# Side-chain swaps at a nanobody's interface with a Nitrospirota cyclase

The nanobody covers a surface of a Nitrospirota cyclase where a helix runs beside a strand, with nonpolar side chains set among charged ones. All structures and outcomes here come from computational prediction, not measurement, and real binding may differ.

Target: MDMPTYMLMRLKVRDFFTWKKIYDTQLMKRIEVGLIEKYLFQGTDDTTEVTILYQAKDLARARAFSASPELRERMEKAGVVKGPEIYFLNSYSEAVAMASGF

Starting nanobody: QVQLVESGGGLVQAGGSLRLSCAASGYTSSLRIMGWFRQAPGKEREGVAAMLLGSDIPLYADSVKGRFTISRDKGKNTVYLQMDSLKPEDTATYYCAASRTLNYDENNLHWGQGTQVTVSS

Backbone model:
Amino acid sequence: MDMPTYMLMRLKVRDFFTWKKIYDTQLMKRIEVGLIEKYLFQGTDDTTEVTILYQAKDLARARAFSASPELRERMEKAGVVKGPEIYFLNSYSEAVAMASGF
Amino acid sequence: QVQLVESGGGLVQAGGSLRLSCAASGYTSSLRIMGWFRQAPGKEREGVAAMLLGSDIPLYADSVKGRFTISRDKGKNTVYLQMDSLKPEDTATYYCAASRTLNYDENNLHWGQGTQVTVSS
């Protein structure tokens, strides 16, 4: 029984739509490394502040991807001007539900 | 509800080519992505190629880049996978998949029945 694992990513972009087009082209890479986008947020006061919550199906692959030069190059080309800040998280509430067996 | 029907699988020698088709029917107007996964016996299912339907942008797994081409018929809800320079390692059941969101969550995909591709050495 696998613990629910997530990756939270925070970044600031020069232009949201330019970044989003490039972000969308990375879909197959996200699948390969087991990252499933659950939410993509924009700041309520600043839509260039972007926060993404992924489910991480394979923590080891997600960690390697987050540290890769490939990711850094893509972020720079996409116009990321701050970040990414990346946090690997366990879901306490899902872990409790799975442990109850119901 | 949407139905996906694959065709075009078969047996081919290494170096050969095959073309897979996937026709979507039913409620197709909200589909955002169509693509292909594959699964060999004893291995986990893996993504092969996807088409972003709003922008017609093709995407590929690194293992097939340069050898496989995904395309679609603009007038139909049909995507194709042209597979060239086939290797024995490409042997798998190929599944068409479709998503109504850009996050391509496996738990929310619509799946075809699969078509077998076998590449002999």
């Amino acid at each position: 029984m696998d613990m629910p694992t997530y990756m939270l990513m925070r970044l600031k972009v020069r232009d949201f739509f330019t970044w989003k087009k490039i972000y969308d082209t990375q879909l197959m890479k996200r699948i390969e490394v087991g990252l499933i986008e659950k939410y993509l947020f924009q700041g309520t006061d600043d839509t260039t502040e972007v926060t993404i919550l992924y489910q991480a199906k394979d923590l080891a692959r997600a960690r390697a991807f987050s540290a890769s030069p490939e990711l850094r190059e893509r972020m720079e080309k996409a116009g990321v001007v701050k970040g990414p800040e990346i946090y690997f998280l366990n879901s306490y509430s899902e872990a409790v539900a799975m442990a109850s067996g119901f | 509800q949407v139905q996906l029907v694959e065709s075009g699988g078969g047996l081919v020698q290494a170096g050969g080519s095959l073309r897979l088709s996937c026709a979507a029917s039913g409620y197709t107007s909200s589909l955002r992505i169509m693509g292909w996964f594959r699964q060999a016996p004893g291995k986990e299912r893996e993504g092969v190629a996807a088409m972003l339907l709003g922008s017609d942008i093709p995407l590929y797994a690194d293992s097939v880049k340069g050898r496989f081409t995904i395309s679609r018929d603009k007038g139909k809800n049909t995507v194709y996978l042209q597979m060239d320079s086939l290797k024995p390692e490409d042997t798998a059941t190929y599944y068409c998949a479709a998503s109504r969101t850009l996050n391509y969550d496996e738990n929310n995909l619509h799946w075809g029945q699969g078509t077998q591709v076998t590449v002999s050495s």

Numbering is sequential along each chain, not an antibody scheme. Each mutant is built on, and compared with, the current lead, initially the starting nanobody. All swaps are in the binder.

## The helix face

Introduced into this binder, I33V+Y104F is a predicted improvement for binding. V33 in CDR1 keeps the contact with target L27, and F104 in CDR3 still rests on target L27 and I31. The unchanged contacts do not explain the gain, though losing a hydroxyl may suit this nonpolar patch. This mutant becomes the current lead.

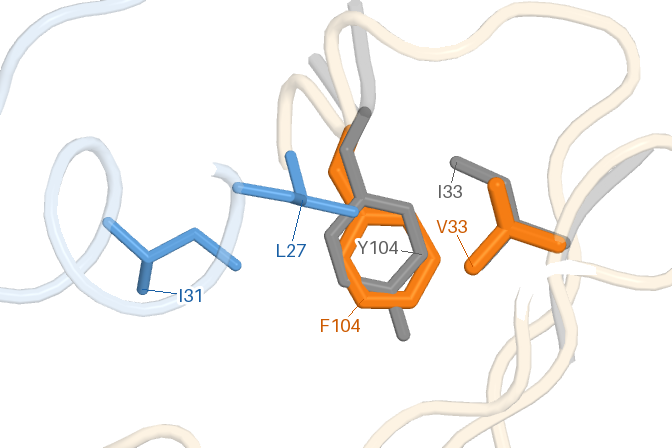
I33V and Y104F beside target L27 and I31, with old side chains gray, new ones orange and target residues blue. Only one of the repeated predictions is pictured each time, with dashes for its possible hydrogen bonds; only those that persist from model to model count as bonds in the text.

L59T+F104R seems, in the model, to diminish affinity sharply, and no reliable complex emerges. In the lead, L59 of CDR2 lies against target T25 and M28. Threonine shortens that side chain, while arginine brings a charge to target L27 and I31, so either could spoil nonpolar contact.

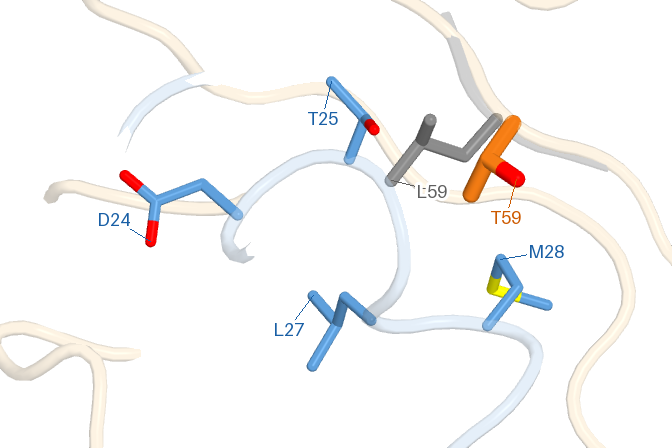
L59T laid onto the lead's pose, with target T25, L27 and M28.

The L59M+E106K variant shows much poorer predicted binding. M59 keeps target T25 and M28 and adds L27, but the CDR3 salt bridge from E106 to target K57 becomes a meeting of positive charges. Binder E44 also loses its bridge to target R61, and binder K65 nears target R74. Despite a new hydrogen bond from the binder's D62 backbone to target E32, electrostatics probably drive the loss.

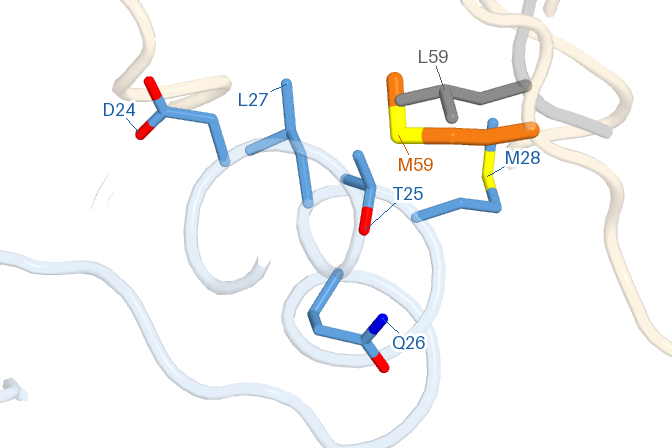
L59M with target T25, L27 and M28.

## Around target D24

Under A50Y+L102F, predicted affinity moves far downward, and the model cannot place the binder with confidence. In the lead, A50 of CDR2 grazes target M28, and L102 of CDR3 leans on target D24. Either new ring may be too bulky for its site.

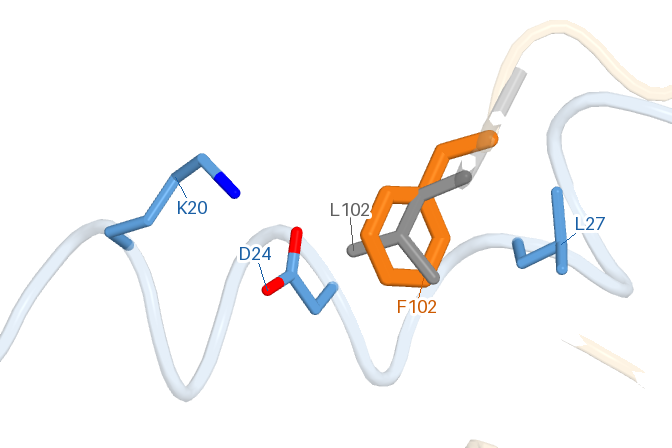
L102F with target K20, D24 and L27.

With L52V+I57L applied in CDR2, binding is presumably much reduced. V52 loses leucine's hold on target D24, L57 only brushes target T25 where isoleucine sat against it, and binder L59 comes away from target M28. This loop appears sensitive to side-chain length and branching.

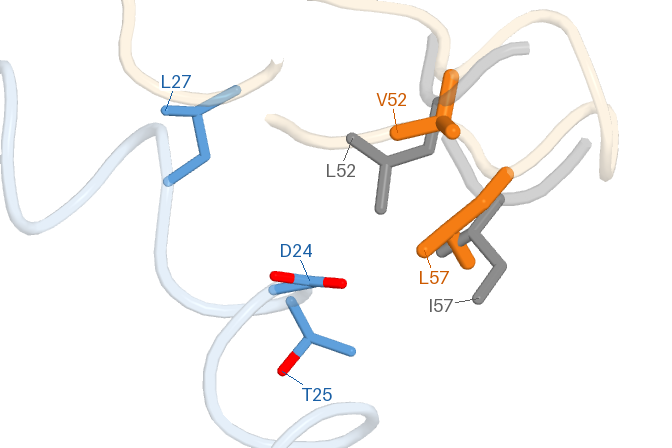
L52V and I57L with target D24, T25 and L27.

Assuming the binder acquires L102S+F104I, the complex is expected to be about as stable as before. S102 trades leucine's contact with target D24 for hydrogen bonds to target K20 and D24, and I104 still covers target L27 and I31. Position 104 therefore seems not to need a ring. The lead stays unchanged.

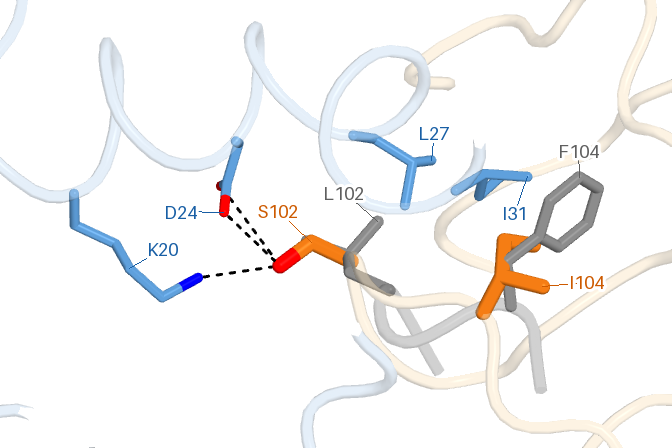
L102S and F104I with target K20, D24, L27 and I31.

L52M+L102V is a predicted setback for binding. M52 still meets target D24, but the shorter V102 only skims target K20, D24 and L27, and binder V33 loses target L27. This mutant alone cannot show which swap matters.

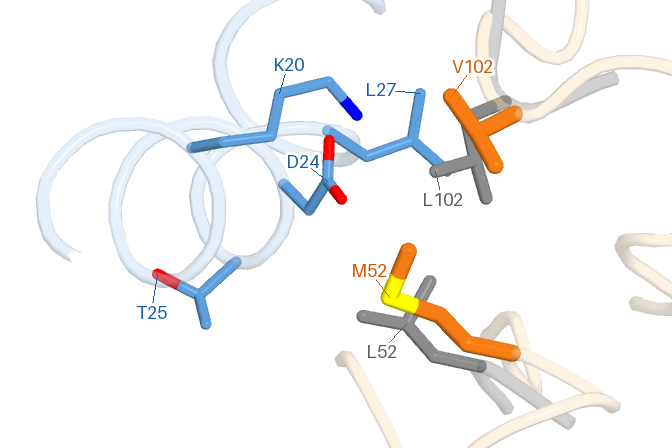
L52M and L102V with target K20, D24, T25 and L27.

D56G+L102V seems to leave predicted affinity roughly intact, and the lead is kept. Position 56 in CDR2 has no lasting target contact with either residue. V102 rests on target D24 as leucine did, and binder V33 again loses target L27. Since L102V is tolerated here, L52M is the likelier cause of the previous setback.

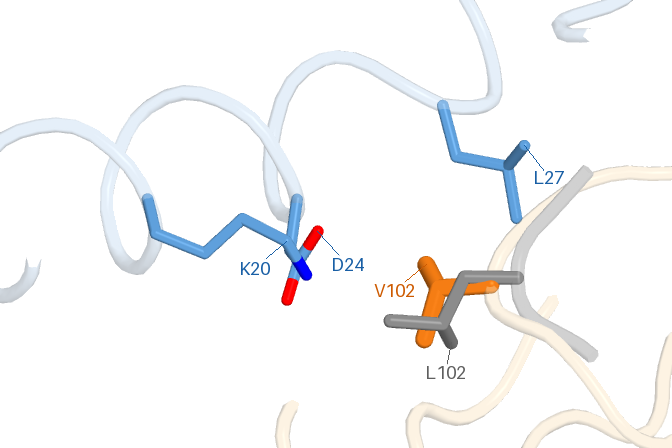
L102V with target K20, D24 and L27.

The L52V+L102Y variant shows far poorer computed binding, with no dependable docking. Both original leucines contact target D24. Valine may fall short of it, as it did earlier at 52, and tyrosine may crowd it.

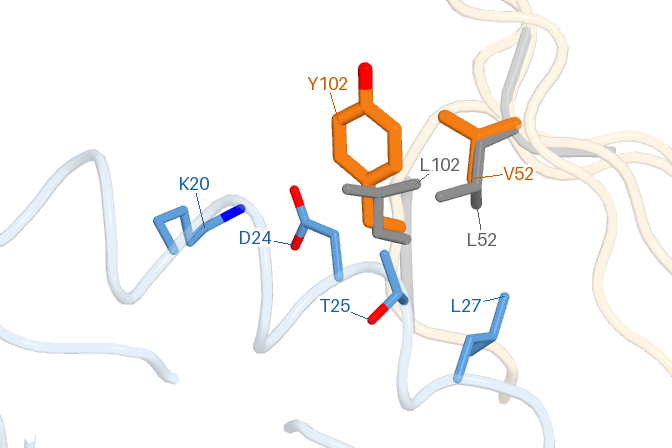
L52V and L102Y laid onto the lead's pose, with target K20, D24, T25 and L27.

Under V33G+L59R, modelled affinity drops steeply and the binder finds no settled position. Glycine removes the side chain that meets target L27, and arginine puts a charge where leucine covers target T25 and M28. Both plausibly erode nonpolar packing on the helix.

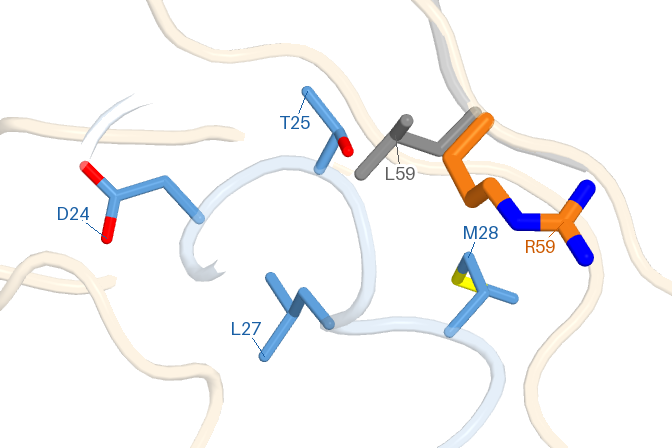
L59R laid onto the lead's pose, with target D24, T25, L27 and M28.

## The strand and the neighboring helix

With L52Y+D105A applied, binding is presumably greatly reduced, and the predicted arrangement is unreliable. In the lead, D105 of CDR3 lies against target I36 and forms a salt bridge with target K38. Alanine cannot make that bridge, and tyrosine may not fit where leucine meets target D24.

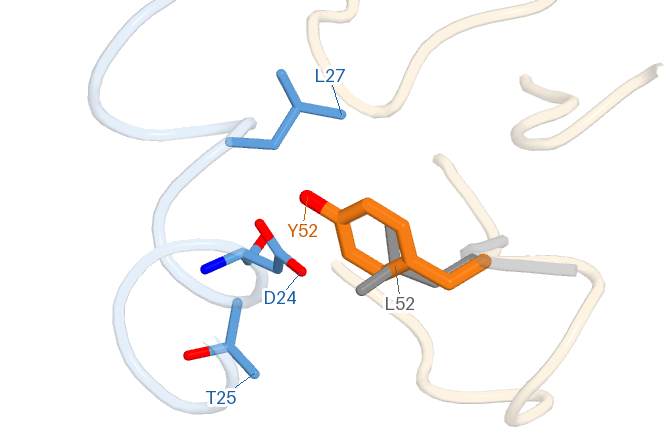
L52Y laid onto the lead's pose, with target D24, T25 and L27.

Assuming the binder acquires F104S+D105E, the complex is predicted to be less stable. E105 preserves aspartate's contacts with target I36 and K38, and binder N103 now bonds to the target E37 backbone through its own backbone. S104 keeps target I31 and hydrogen-bonds to the target L35 backbone, but gives up L27. That lost nonpolar cover is the likelier cost.

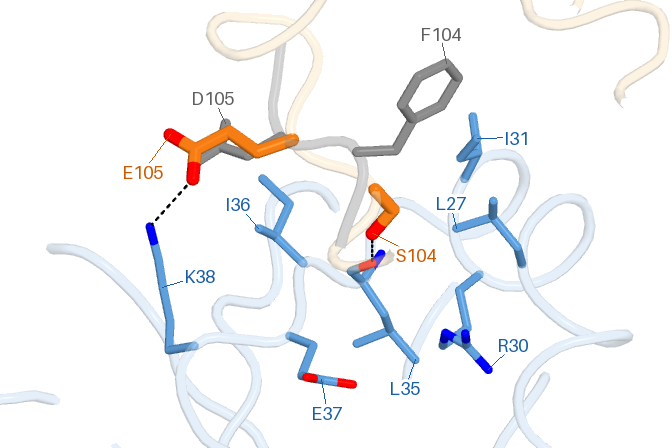
F104S and D105E with target L27, I31, L35, I36 and K38.

Introduced into this binder, L102H+D105Q is a roughly neutral change for predicted binding, so the lead stands. H102 stays on target D24. Q105 gives up the salt bridge to target K38 but lies along target I36 and E37, hydrogen-bonding to the E37 backbone as binder N103 ceases to. That bond may compensate, although binder V33 and E44 also lose target L27 and R61, respectively.

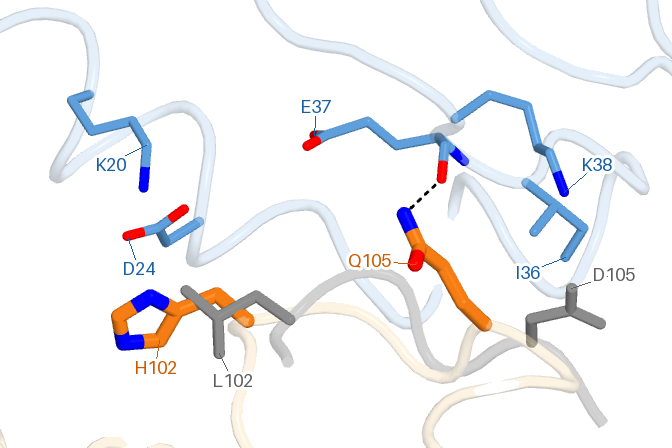
L102H and D105Q with target D24, I36, E37 and K38.

V33G+L52N seems to diminish computed affinity severely, leaving no trustworthy complex. Glycine cannot reach target L27, and asparagine makes the side chain against target D24 polar. Each swap removes nonpolar surface, and their effects cannot be separated.

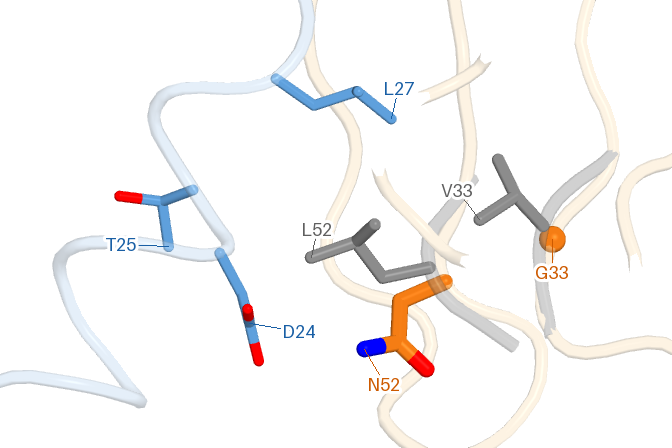
V33G and L52N laid onto the lead's pose, with target D24, T25 and L27.

## CDR3 and its flanking contacts

The L102P+N107D variant shows better predicted binding. N107 has no lasting target contact, whereas D107 forms a salt bridge with target K38. P102 sits only lightly on target D24, L27 and R30, in place of leucine's firmer D24 contact, and binder N103 shifts its hydrogen bond from the backbone of target E37 to the side chain. The new bridge, perhaps with a stiffer loop, appears to outweigh binder V33 losing target L27 and binder L59 losing target M28. This mutant becomes the current lead.

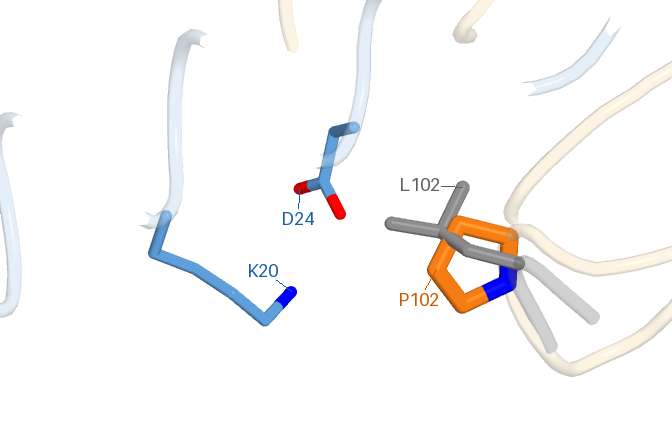
L102P with target K20 and D24.

Under S99I+P102V, predicted affinity moves downward. I99 reaches target I31, which serine does not, but the binder shifts, and V102 grazes target K38 instead of the helix. Binder V33, F37 and G47 gain contacts with target L27, M28 and E32, respectively, and binder D62 leaves the like-charged E32. However, binder I57 loses target T25 and binder N103 loses its bond to target E37, so the new contacts apparently do not repay the displacement.

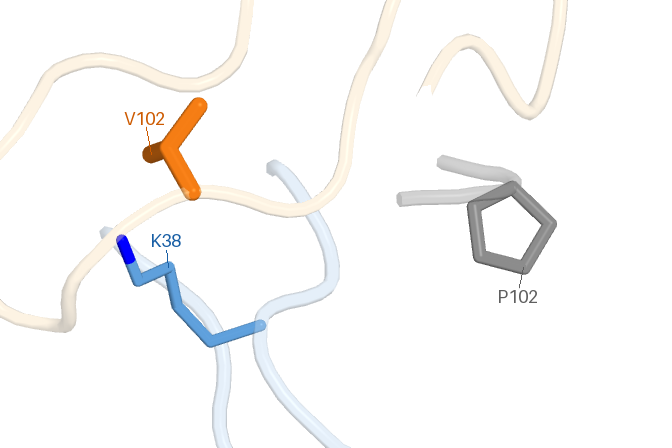
P102V with target K38, the old binder laid onto the new pose.

With L52H+D105I applied, binding is presumably far weaker, and the binder's placement becomes uncertain. Histidine puts a polar ring where leucine meets target D24. D105 only skims target I36 and E37 in this lead, but isoleucine removes an acid near the basic target K38. Either could be responsible.

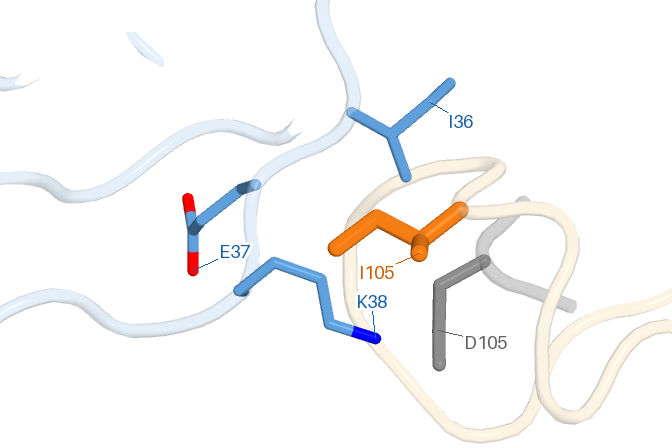
D105I laid onto the lead's pose, with target I36, E37 and K38.

Assuming the binder acquires L52I+D105H, the modelled complex will be much less stable. I52 keeps target D24, and H105 sits more firmly on target I36 than aspartate does, but binder E106 loses its salt bridge to target K57. That bridge is also missing in the E106K mutant, which suggests it matters.

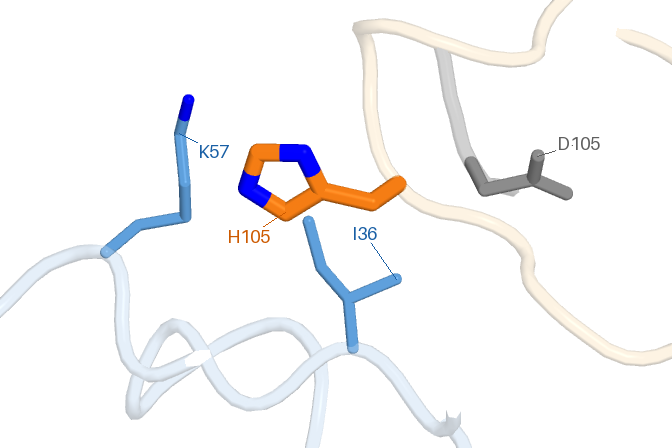
D105H with target I36 and K57, the old binder laid onto the new pose.

R100P+L109D is a predicted improvement for binding. Neither CDR3 position holds a target contact before or after, although binder D105 now settles against target I36. The contacts explain little, and the effect may come from loop shape or from a more negative charge facing the target's lysines. This mutant becomes the current lead.

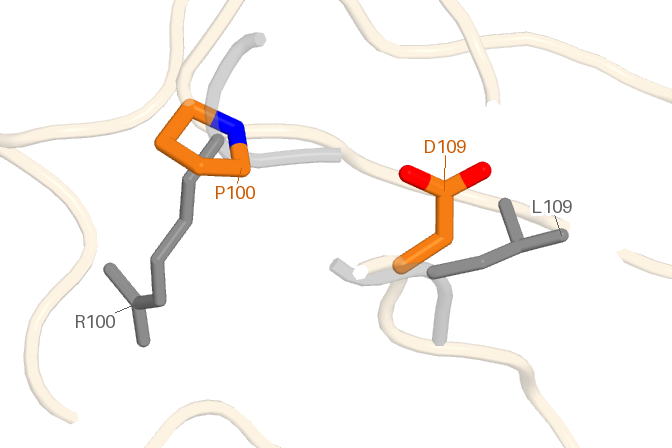
R100P and L109D, with no target residue close enough to be drawn.

## What the predictions favor

The last lead, I33V+R100P+L102P+Y104F+N107D+L109D, is the best design overall. It has a confidently modelled interface and far better predicted binding than the starting nanobody.

Final nanobody: QVQLVESGGGLVQAGGSLRLSCAASGYTSSLRVMGWFRQAPGKEREGVAAMLLGSDIPLYADSVKGRFTISRDKGKNTVYLQMDSLKPEDTATYYCAASPTPNFDEDNDHWGQGTQVTVSS

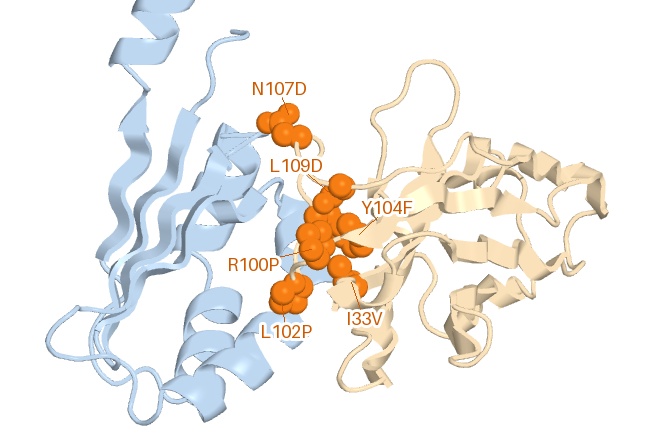
The final complex, with the target pale blue, the binder pale orange and side chains that differ from the start as orange spheres.

On the target helix, the predictions favor nonpolar cover: binder F104 on L27 and I31, framework F37 on I31, and CDR2 residues L52, I57 and L59 across D24, T25 and M28. Isoleucine also appears to serve at 104. Every mutant that replaces L52 or L59 fares worse, though always with a second swap, so both leucines are best kept.

Toward the strand and the adjoining loop, the predictions favor acidic and polar CDR3 side chains. Binder D105 and D107 pair with target K38, binder E106 pairs with target K57, and binder N103 hydrogen-bonds to target R30 and E37. Glutamine seems tolerated at 105. Position 102 accepts varied side chains, and prolines at 100 and 102 each accompany a gain, shared with a new aspartate.

Changes to avoid, each seen only in combination, are a positive charge at binder position 59, 104 or 106, serine at 104, glycine at 33, and phenylalanine or tyrosine at 102.